# Mutating an antibody Fv against acylphosphatase

Target, acylphosphatase: MPRYEIIVKGRVQGVGFRAFTESIADKLGIKGYVKNLPDGTVEVVAEGDERALKELCSSLKAGPSMAYVDDLDIIEKEYTGEFRGFSVKF

Starting Fv, numbered sequentially along each chain: VH: QVQLVQSGAEVKKPGSSVKVSCKASGGFFSLSIISWVRQAPGQGLEWMGGIYRVLDTANYAQKFQGRVTITADESTSTAYMELSSLRSEDTAVYYCARDSDELKRVSLRGFVDMAIWGQGTTVTVSS VL: QSALTQPASVSASPGQSITISCTGTSSDIGDDAPFSWYQQHPGKAPKLLIFDVSKRPSGVSHRFSGSKSGNTASLTISGLQAEDEADYYCSSYTRSGLMVFGTGTKVTVL

Modelled complex:
Amino acid sequence: MPRYEIIVKGRVQGVGFRAFTESIADKLGIKGYVKNLPDGTVEVVAEGDERALKELCSSLKAGPSMAYVDDLDIIEKEYTGEFRGFSVKF
Amino acid sequence: QVQLVQSGAEVKKPGSSVKVSCKASGGFFSLSIISWVRQAPGQGLEWMGGIYRVLDTANYAQKFQGRVTITADESTSTAYMELSSLRSEDTAVYYCARDSDELKRVSLRGFVDMAIWGQGTTVTVSS
Amino acid sequence: QSALTQPASVSASPGQSITISCTGTSSDIGDDAPFSWYQQHPGKAPKLLIFDVSKRPSGVSHRFSGSKSGNTASLTISGLQAEDEADYYCSSYTRSGLMVFGTGTKVTVL
């Protein structure tokens, strides 16, 4: 199983992005977290099945209705197994 | 370490279609961006389009929009380019190429480094 | 369609340095679009030499360097060798995000 570390860029904070991401991750069985960063981006760290992670990326690019996603910067890393579920971090 | 092996040369009649395959061996396929570039005899390189595997979405150069279809099959690590309504000016060597995955990183803004190239497939369109 | 313009040919003697220009118009090429350079020997597939204006992939000689000023990217080949005789293409992106190749430059080693 892979791990994706994703930076979501655009108008992505204050638009329900983290709740949107959590909902999708739970539906797909993805573990990890989503967090707003000080630079205005959203960080998503996700571990799961490769097809689920790709589906997550597709959903993140679309974003919730109030968001405008300009780019995703995705790094693939080795699976750690450190997460018990998917959480929103502050 | 990653190689791209393309299907063999083809001779086609005007009005027909051609589908060129590009099989990846070694390395990661899932985050890669597969691009298609052609080169007519004595001419320069021409970008046709590419497929962004993480979104399973293809983009095409405007010149080829409506005639080209780029797809991929992850189970076989193979990309395909199909060009329809062939004309004599479509006679060219067709290359597939992909980004390096040394850093295992991709940006969806579409900036592609074509680090790995297939050997090319000669397509000849003649009546 | 927009093209990146390169000189048709450049020649020099072994050991010399050459520079190949690649110029796009500001109307066609994005302000922050990266530039790449490819080498192609006759009958062979292109090889990536430079990406993101000035970065070299693993295994590419430091004799190859890239730079950019305004809408003009440059490839410099220092210490020219016989095997550098090839065609060279730049590439970048249009304002709509589509890739475009330059017109190509034939390098001849005298």
């Amino acid at each position: 199983m892979p791990r994706y570390e994703i930076i979501v860029k655009g108008r992505v904070q204050g638009v329900g992005f983290r709740a949107f991401t959590e909902s999708i991750a739970d539906k797909l069985g993805i573990k990890g977290y989503v967090k707003n960063l000080p630079d205005g981006t959203v960080e998503v760290v996700a571990e799961g099945d490769e097809r689920a992670l790709k589906e997550l990326c597709s959903s993140l690019k679309a974003g919730p209705s109030m968001a405008y996603v300009d780019d995703l910067d995705i790094i693939e890393k080795e699976y750690t197994g450190e997460f018990r579920g998917f959480s929103v971090k502050f | 370490q990653v190689q791209l092996v393309q299907s063999g040369a083809e001779v086609k009649k005007p009005g027909s279609s051609v589908k060129v395959s590009c099989k990846a061996s070694g390395g990661f396929f899932s985050l890669s961006i597969i691009s298609w570039v052609r080169q007519a005899p004595g001419q320069g390189l021409e970008w046709m389009g590419g497929i962004y595997r993480v979104l399973d979405t293809a983009n095409y150069a405007q010149k080829f929009q409506g005639r080209v279809t780029i797809t991929a099959d992850e189970s076989t690590s193979t990309a395909y380019m199909e060009l329809s309504s062939l004309r004599s000016e479509d006679t060219a060597v067709y290359y597939c190429a992909r980004d390096s995955d040394e850093l295992k990183r991709v940006s969806l803004r579409g900036f592609v480094d074509m680090a790995i190239w297939g050997q090319g497939t000669t397509v000849t369109v003649s009546s | 369609q927009s093209a990146l313009t390169q000189p048709a040919s450049v020649s020099a003697s072994p050991g010399q340095s050459i520079t190949i220009s690649c110029t796009g118009t500001s109307s066609d090429i994005g302000d922050d679009a990266p530039f790449s350079w490819y080498q192609q020997h006759p009958g062979k597939a292109p090889k990536l030499l430079i990406f993101d204006v000035s970065k070299r992939p693993s295994g590419v000689s430091h004799r190859f360097s890239g730079s950019k000023s305004g809408n003009t990217a440059s490839l410099t080949i220092s210490g020219l060798q016989a095997e550098d005789e090839a065609d060279y293409y730049c590439s970048s992106y249009t304002r709509s995000g589509l890739m475009v190749f330059g017109t190509g430059t034939k390098v001849t080693v005298l």

All structures and changes in binding here come from computation, not measurement.

## The heavy-chain loops

Problem: Should the heavy-chain L31Y/L55F variant bind worse than the starting design, our initial template?

Solution: Yes, it is predicted to bind worse. In the template, heavy-chain Leu31 rests against target Tyr4, Ile74 and Glu76, and heavy-chain Leu55 against target Cys57 and Ser58. The variant cannot be placed reliably, so its contacts are unknown. An aromatic ring may be too bulky at either site.

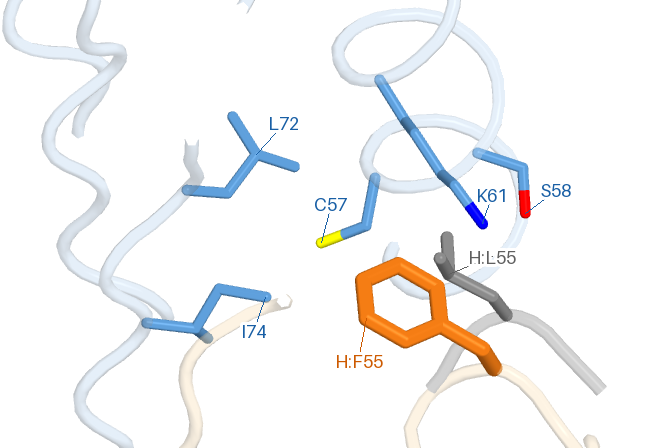
Heavy-chain L55F near target Cys57, Ser58 and Lys61, with the old side chain gray, the new one orange and target residues blue. These views use one predicted model apiece and draw its polar contacts as dashes; the text follows the consensus of the predictions, so the two can differ.

Problem: How does heavy-chain F28L/L31K/S107N affect affinity?

Solution: Predicted affinity falls sharply. Heavy-chain Phe28 only grazes target Glu76 in the template, while heavy-chain Ser107 hydrogen-bonds to target Asp71. No dependable complex emerges for the variant. Putting a charge in Leu31's place beside target Ile74 is one plausible cost, though the mutations cannot be separated.

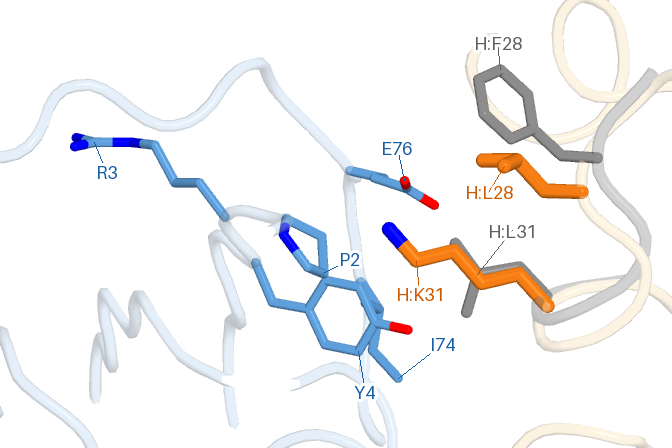
Heavy-chain L31K and F28L overlaid on the template's pose, near target Tyr4, Ile74 and Glu76.

Problem: Is heavy-chain S30R/V106P a help, a hindrance or neither?

Solution: A major hindrance, by prediction. In the template, heavy-chain Ser30 hydrogen-bonds to target Glu50, and heavy-chain Val106 pairs backbone to backbone with target Ile74. The new contacts are uncertain, but proline lacks an amide hydrogen and may break that pairing, whatever arginine might gain near a glutamate.

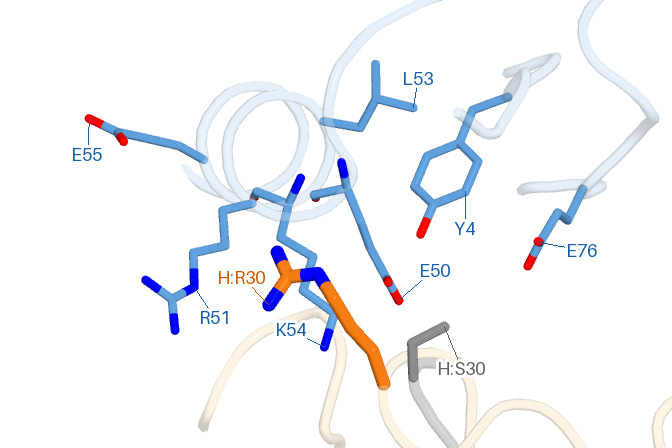
Heavy-chain S30R overlaid on the template's pose, near target Glu50, Arg51 and Lys54.

Problem: Is heavy-chain L31S/S107Y an improvement over the template?

Solution: No, it is a large predicted step backward, with no clear binding position. Serine probably cannot fill heavy-chain Leu31's place against target Tyr4 and Ile74. Tyrosine may also be too long to reproduce heavy-chain Ser107's hydrogen bond to target Asp71.

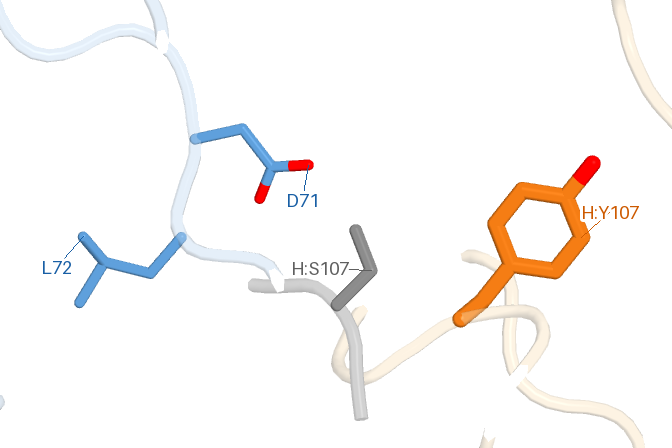
Heavy-chain S107Y overlaid on the template's pose, beside target Asp71 and Leu72.

Problem: Does heavy-chain S30E/R105K/L108G damage the interface?

Solution: Yes, binding is expected to suffer badly. The template's heavy-chain Arg105 forms a salt bridge with target Asp73, and heavy-chain Leu108 lies against target Leu72. With no trustworthy model of the variant, the causes are inferred: glycine removes packing and loosens the loop, lysine alters the bridge, and the new glutamate may repel target Glu50.

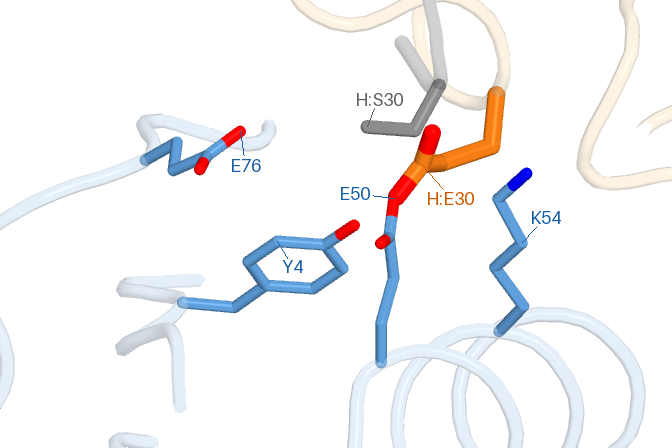
Heavy-chain S30E overlaid on the template's pose, near target Glu50 and Lys54.

Problem: Should we expect weaker binding from heavy-chain K104E/S107G?

Solution: Yes, modelled binding is far weaker. Heavy-chain Lys104 holds target Glu76 through a backbone hydrogen bond, which glutamate could keep, but at the price of bringing like charges together. Glycine removes the hydroxyl near target Asp71 and adds flexibility. Either could explain why the variant finds no settled position.

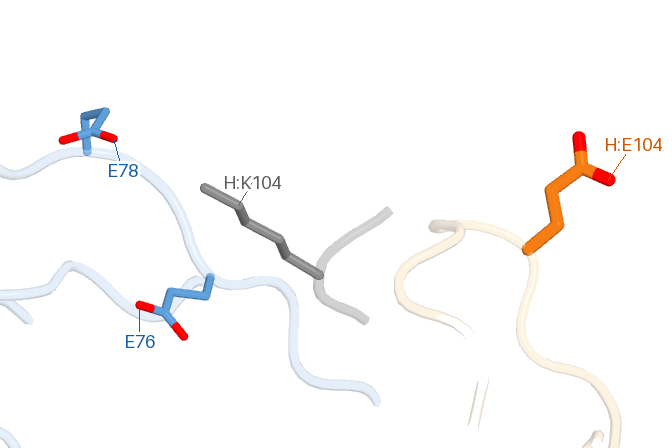
Heavy-chain K104E overlaid on the template's pose, near target Glu76 and Glu78.

## Where the target's helix meets its strand

Problem: What happens to affinity with heavy-chain V54I/L108K plus light-chain S96K?

Solution: Computed affinity drops steeply. In the template, heavy-chain Val54 touches target Cys57 on the helix and Ile74 on the strand, while light-chain Ser96 makes no lasting contact. Heavy-chain Leu108 both packs against target Leu72 and pairs with its backbone, so a charge there may be costly. The variant's placement is too uncertain to tell.

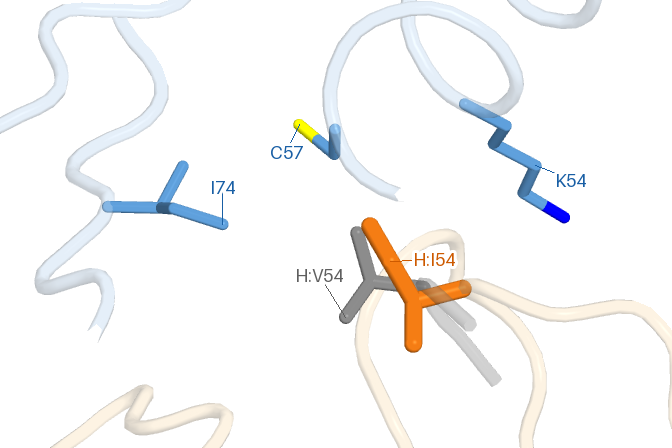
Heavy-chain V54I beside target Lys54, Cys57 and Ile74.

Problem: What is the verdict on heavy-chain V54I/L108K alone?

Solution: A severe hindrance to predicted binding, again without a reliable complex. The loss therefore does not need the light-chain mutation. Lysine beside target Leu72 is a more drastic change than an added methyl group near target Cys57, but this pair does not separate them.

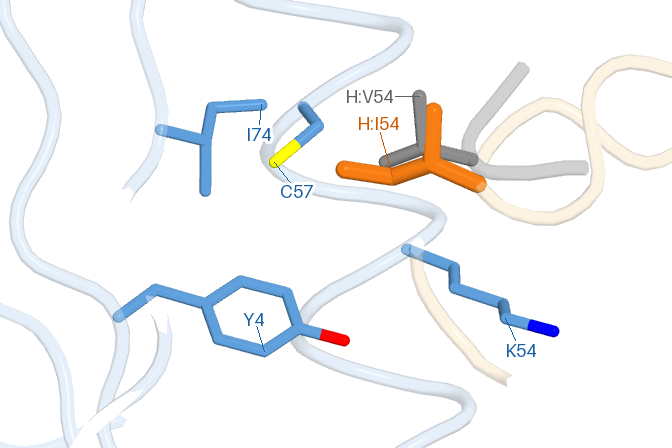
Heavy-chain V54I among target Tyr4, Lys54, Cys57 and Ile74.

Problem: Does heavy-chain I33V/V54I improve on the template?

Solution: Yes, it is a large predicted improvement and becomes the template. Heavy-chain Ile54 keeps valine's contacts with target Cys57 and Ile74 and also reaches target Tyr4 and Lys54. Elsewhere, heavy-chain Asp56 gains a salt bridge to target Lys54, heavy-chain Leu108 meets target Lys61, and heavy-chain Glu74 no longer sits close to the like-charged target Glu50.

Isoleucine plausibly fills the space between helix and strand better. Heavy-chain position 33 has no steady target contact before or after, but may shape the loops, so the credit belongs to the pair. The result also points to L108K as the likelier problem in the previous two variants.

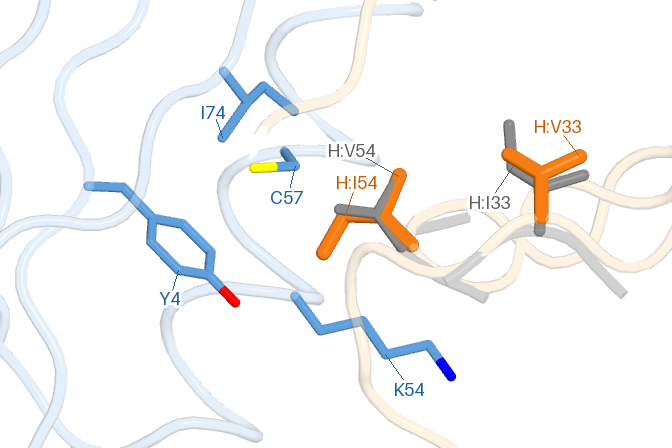
Heavy-chain V54I and I33V with target Tyr4, Lys54, Cys57 and Ile74.

Problem: Is the new template's interface harmed by heavy-chain L31D/D56N/L108K?

Solution: Yes, predicted binding suffers greatly, and the new contacts cannot be assigned. Asparagine lacks the charge behind heavy-chain Asp56's salt bridge to target Lys54. The other mutations put charges where leucines cover target Ile74 and Leu72, probably adding to the loss.

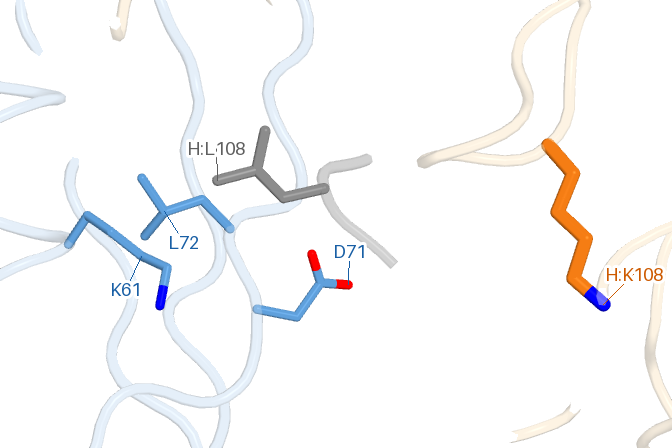
Heavy-chain L108K overlaid on the template's pose, near target Lys61, Asp71 and Leu72.

Problem: Should heavy-chain L55F/L108K with light-chain S96K bind worse than the template?

Solution: Yes, far worse in the prediction, which yields no convincing complex. Heavy-chain Leu55 and Leu108 both touch target Lys61 in this template, whereas light-chain Ser96 has no steady partner. Phenylalanine may crowd the helix, and heavy-chain Lys108 may be repelled by that target lysine.

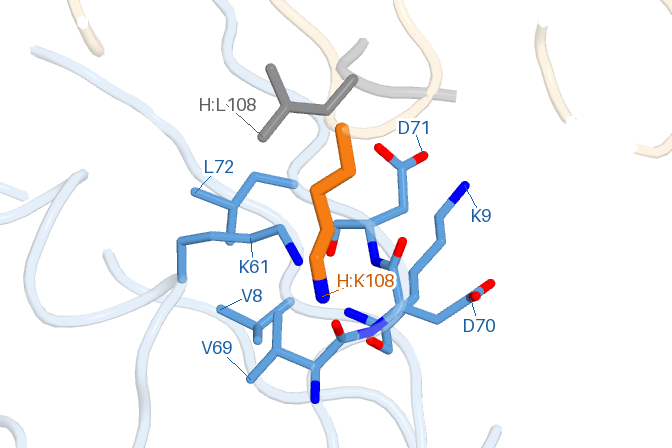
Heavy-chain L108K overlaid on the template's pose, with target Lys61, Asp70, Asp71 and Leu72.

## The target's acidic strand

Problem: What effect does heavy-chain F29Y/R109P have on affinity?

Solution: Expected affinity decreases greatly. In the template, heavy-chain Phe29 leans on target Glu76, while heavy-chain Arg109 makes a salt bridge to target Asp70 and a backbone hydrogen bond to target Asp71. Proline removes the charge and constrains the backbone, which seems more disruptive than tyrosine's added hydroxyl, though the variant's geometry is unresolved.

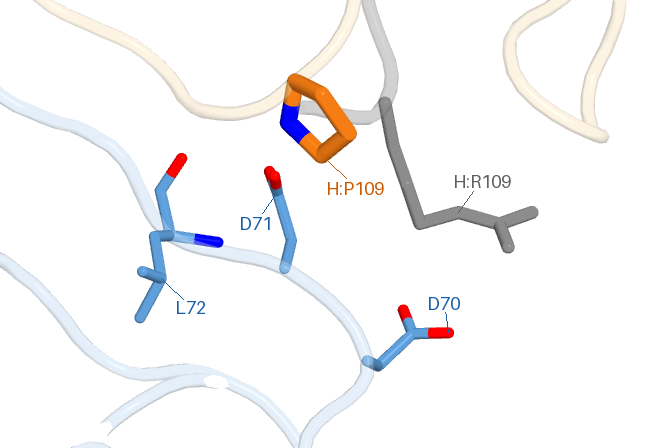
Heavy-chain R109P overlaid on the template's pose, beside target Asp70, Asp71 and Leu72.

Problem: Does heavy-chain R105W/L108W help, hinder or do neither?

Solution: It strongly hinders modelled binding. Tryptophan cannot replace heavy-chain Arg105's salt bridge to target Asp73, and may overfill heavy-chain Leu108's site against target Lys61 and Leu72. There is no reliable bound structure to show which matters more.

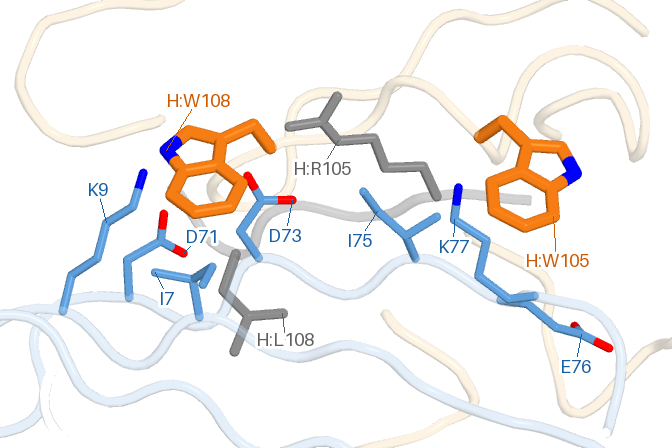
Heavy-chain L108W and R105W overlaid on the template's pose, near target Asp71, Asp73 and Ile75.

Problem: Is heavy-chain D56S/S107D an advance on the template?

Solution: No, it is predicted to be a major setback, with no well-defined placement. Serine gives up heavy-chain Asp56's salt bridge to target Lys54. Aspartate replaces heavy-chain Ser107, a hydrogen-bond partner of target Asp71, with a charge that this acidic strand probably repels.

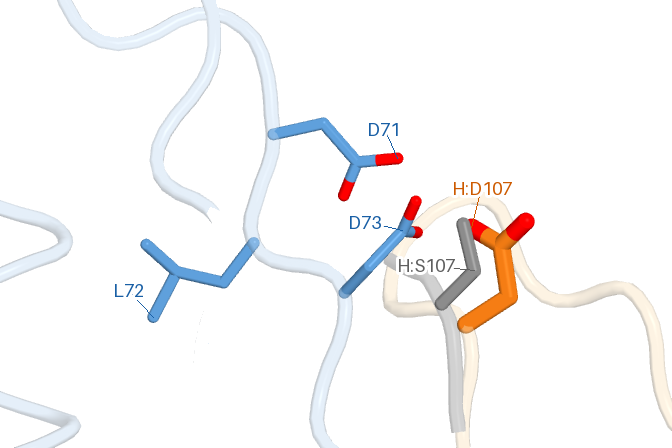
Heavy-chain S107D beside target Asp71, Leu72 and Asp73.

## The rim of the interface

Problem: Would heavy-chain S30M/S32D/V112T damage the interface?

Solution: No, it is predicted to benefit binding, and this variant becomes the template. Heavy-chain Met30 gives up serine's hydrogen bond to target Glu50 but lies against both that residue and target Lys54. Its flexible, nonpolar side chain may suit their carbon stems. Heavy-chain positions 32 and 112 make no steady target contact before or after, though indirect contributions remain possible.

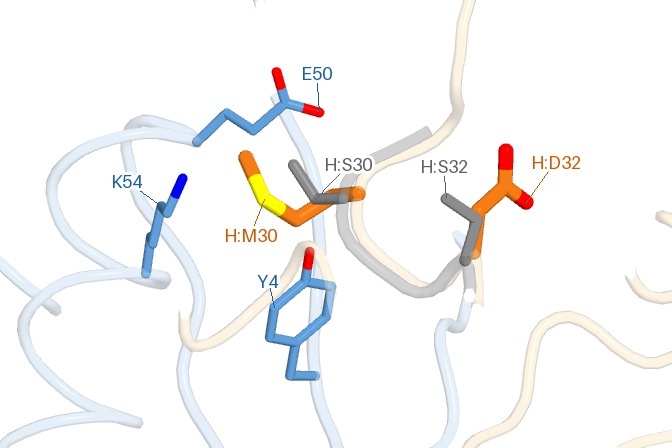
Heavy-chain S30M and S32D with target Tyr4, Glu50 and Lys54.

Problem: How does affinity respond to heavy-chain E102S/L103R plus light-chain S96K?

Solution: There is no discernible effect on predicted affinity, so the template stays. None of the original residues holds the target steadily. Afterward, heavy-chain Arg103 merely brushes target Glu76 and the other two remain unengaged, which fits the neutral result.

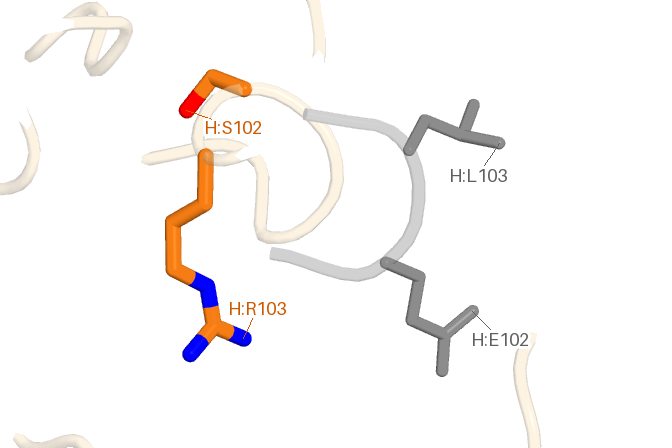
Heavy-chain L103R and E102S, with the template overlaid on the variant's pose and no target residue near enough to draw.

## The whole interface

The best design carries heavy-chain S30M/S32D/I33V/V54I/V112T with an unchanged light chain. It is confidently modelled and predicted to bind far better than the start.

Its sequence: VH: QVQLVQSGAEVKKPGSSVKVSCKASGGFFMLDVISWVRQAPGQGLEWMGGIYRILDTANYAQKFQGRVTITADESTSTAYMELSSLRSEDTAVYYCARDSDELKRVSLRGFTDMAIWGQGTTVTVSS VL: QSALTQPASVSASPGQSITISCTGTSSDIGDDAPFSWYQQHPGKAPKLLIFDVSKRPSGVSHRFSGSKSGNTASLTISGLQAEDEADYYCSSYTRSGLMVFGTGTKVTVL

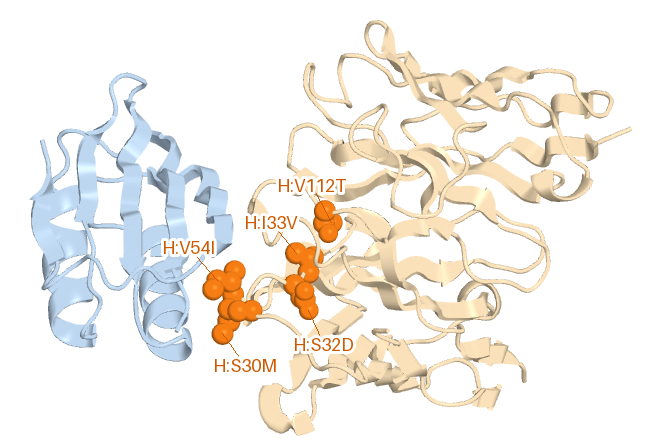
The final complex, with the target pale blue, the binder pale orange and side chains that differ from the start as orange spheres.

Along the target's strand, the predictions favor a CDR-H3 that pairs backbone to backbone, joining heavy-chain Lys104, Val106 and Leu108 to target Glu76, Ile74 and Leu72. Its side chains complement the acids there: heavy-chain Arg105 and Arg109 meet target Asp73 and Asp70, and the small, polar heavy-chain Ser107 meets target Asp71.

On and beside the helix, they favor nonpolar, nonaromatic side chains, namely heavy-chain Met30, Leu31, Ile54, Leu55 and Leu108, with heavy-chain Asp56 supplying a negative charge for target Lys54.

Because every variant combines mutations, the warnings about single positions are inferences. The predictions argue against proline or glycine in the strand-pairing loop, acidic residues facing the target's acids, and losing the salt bridges. They also favor keeping the interface leucines over charged, tiny or aromatic replacements.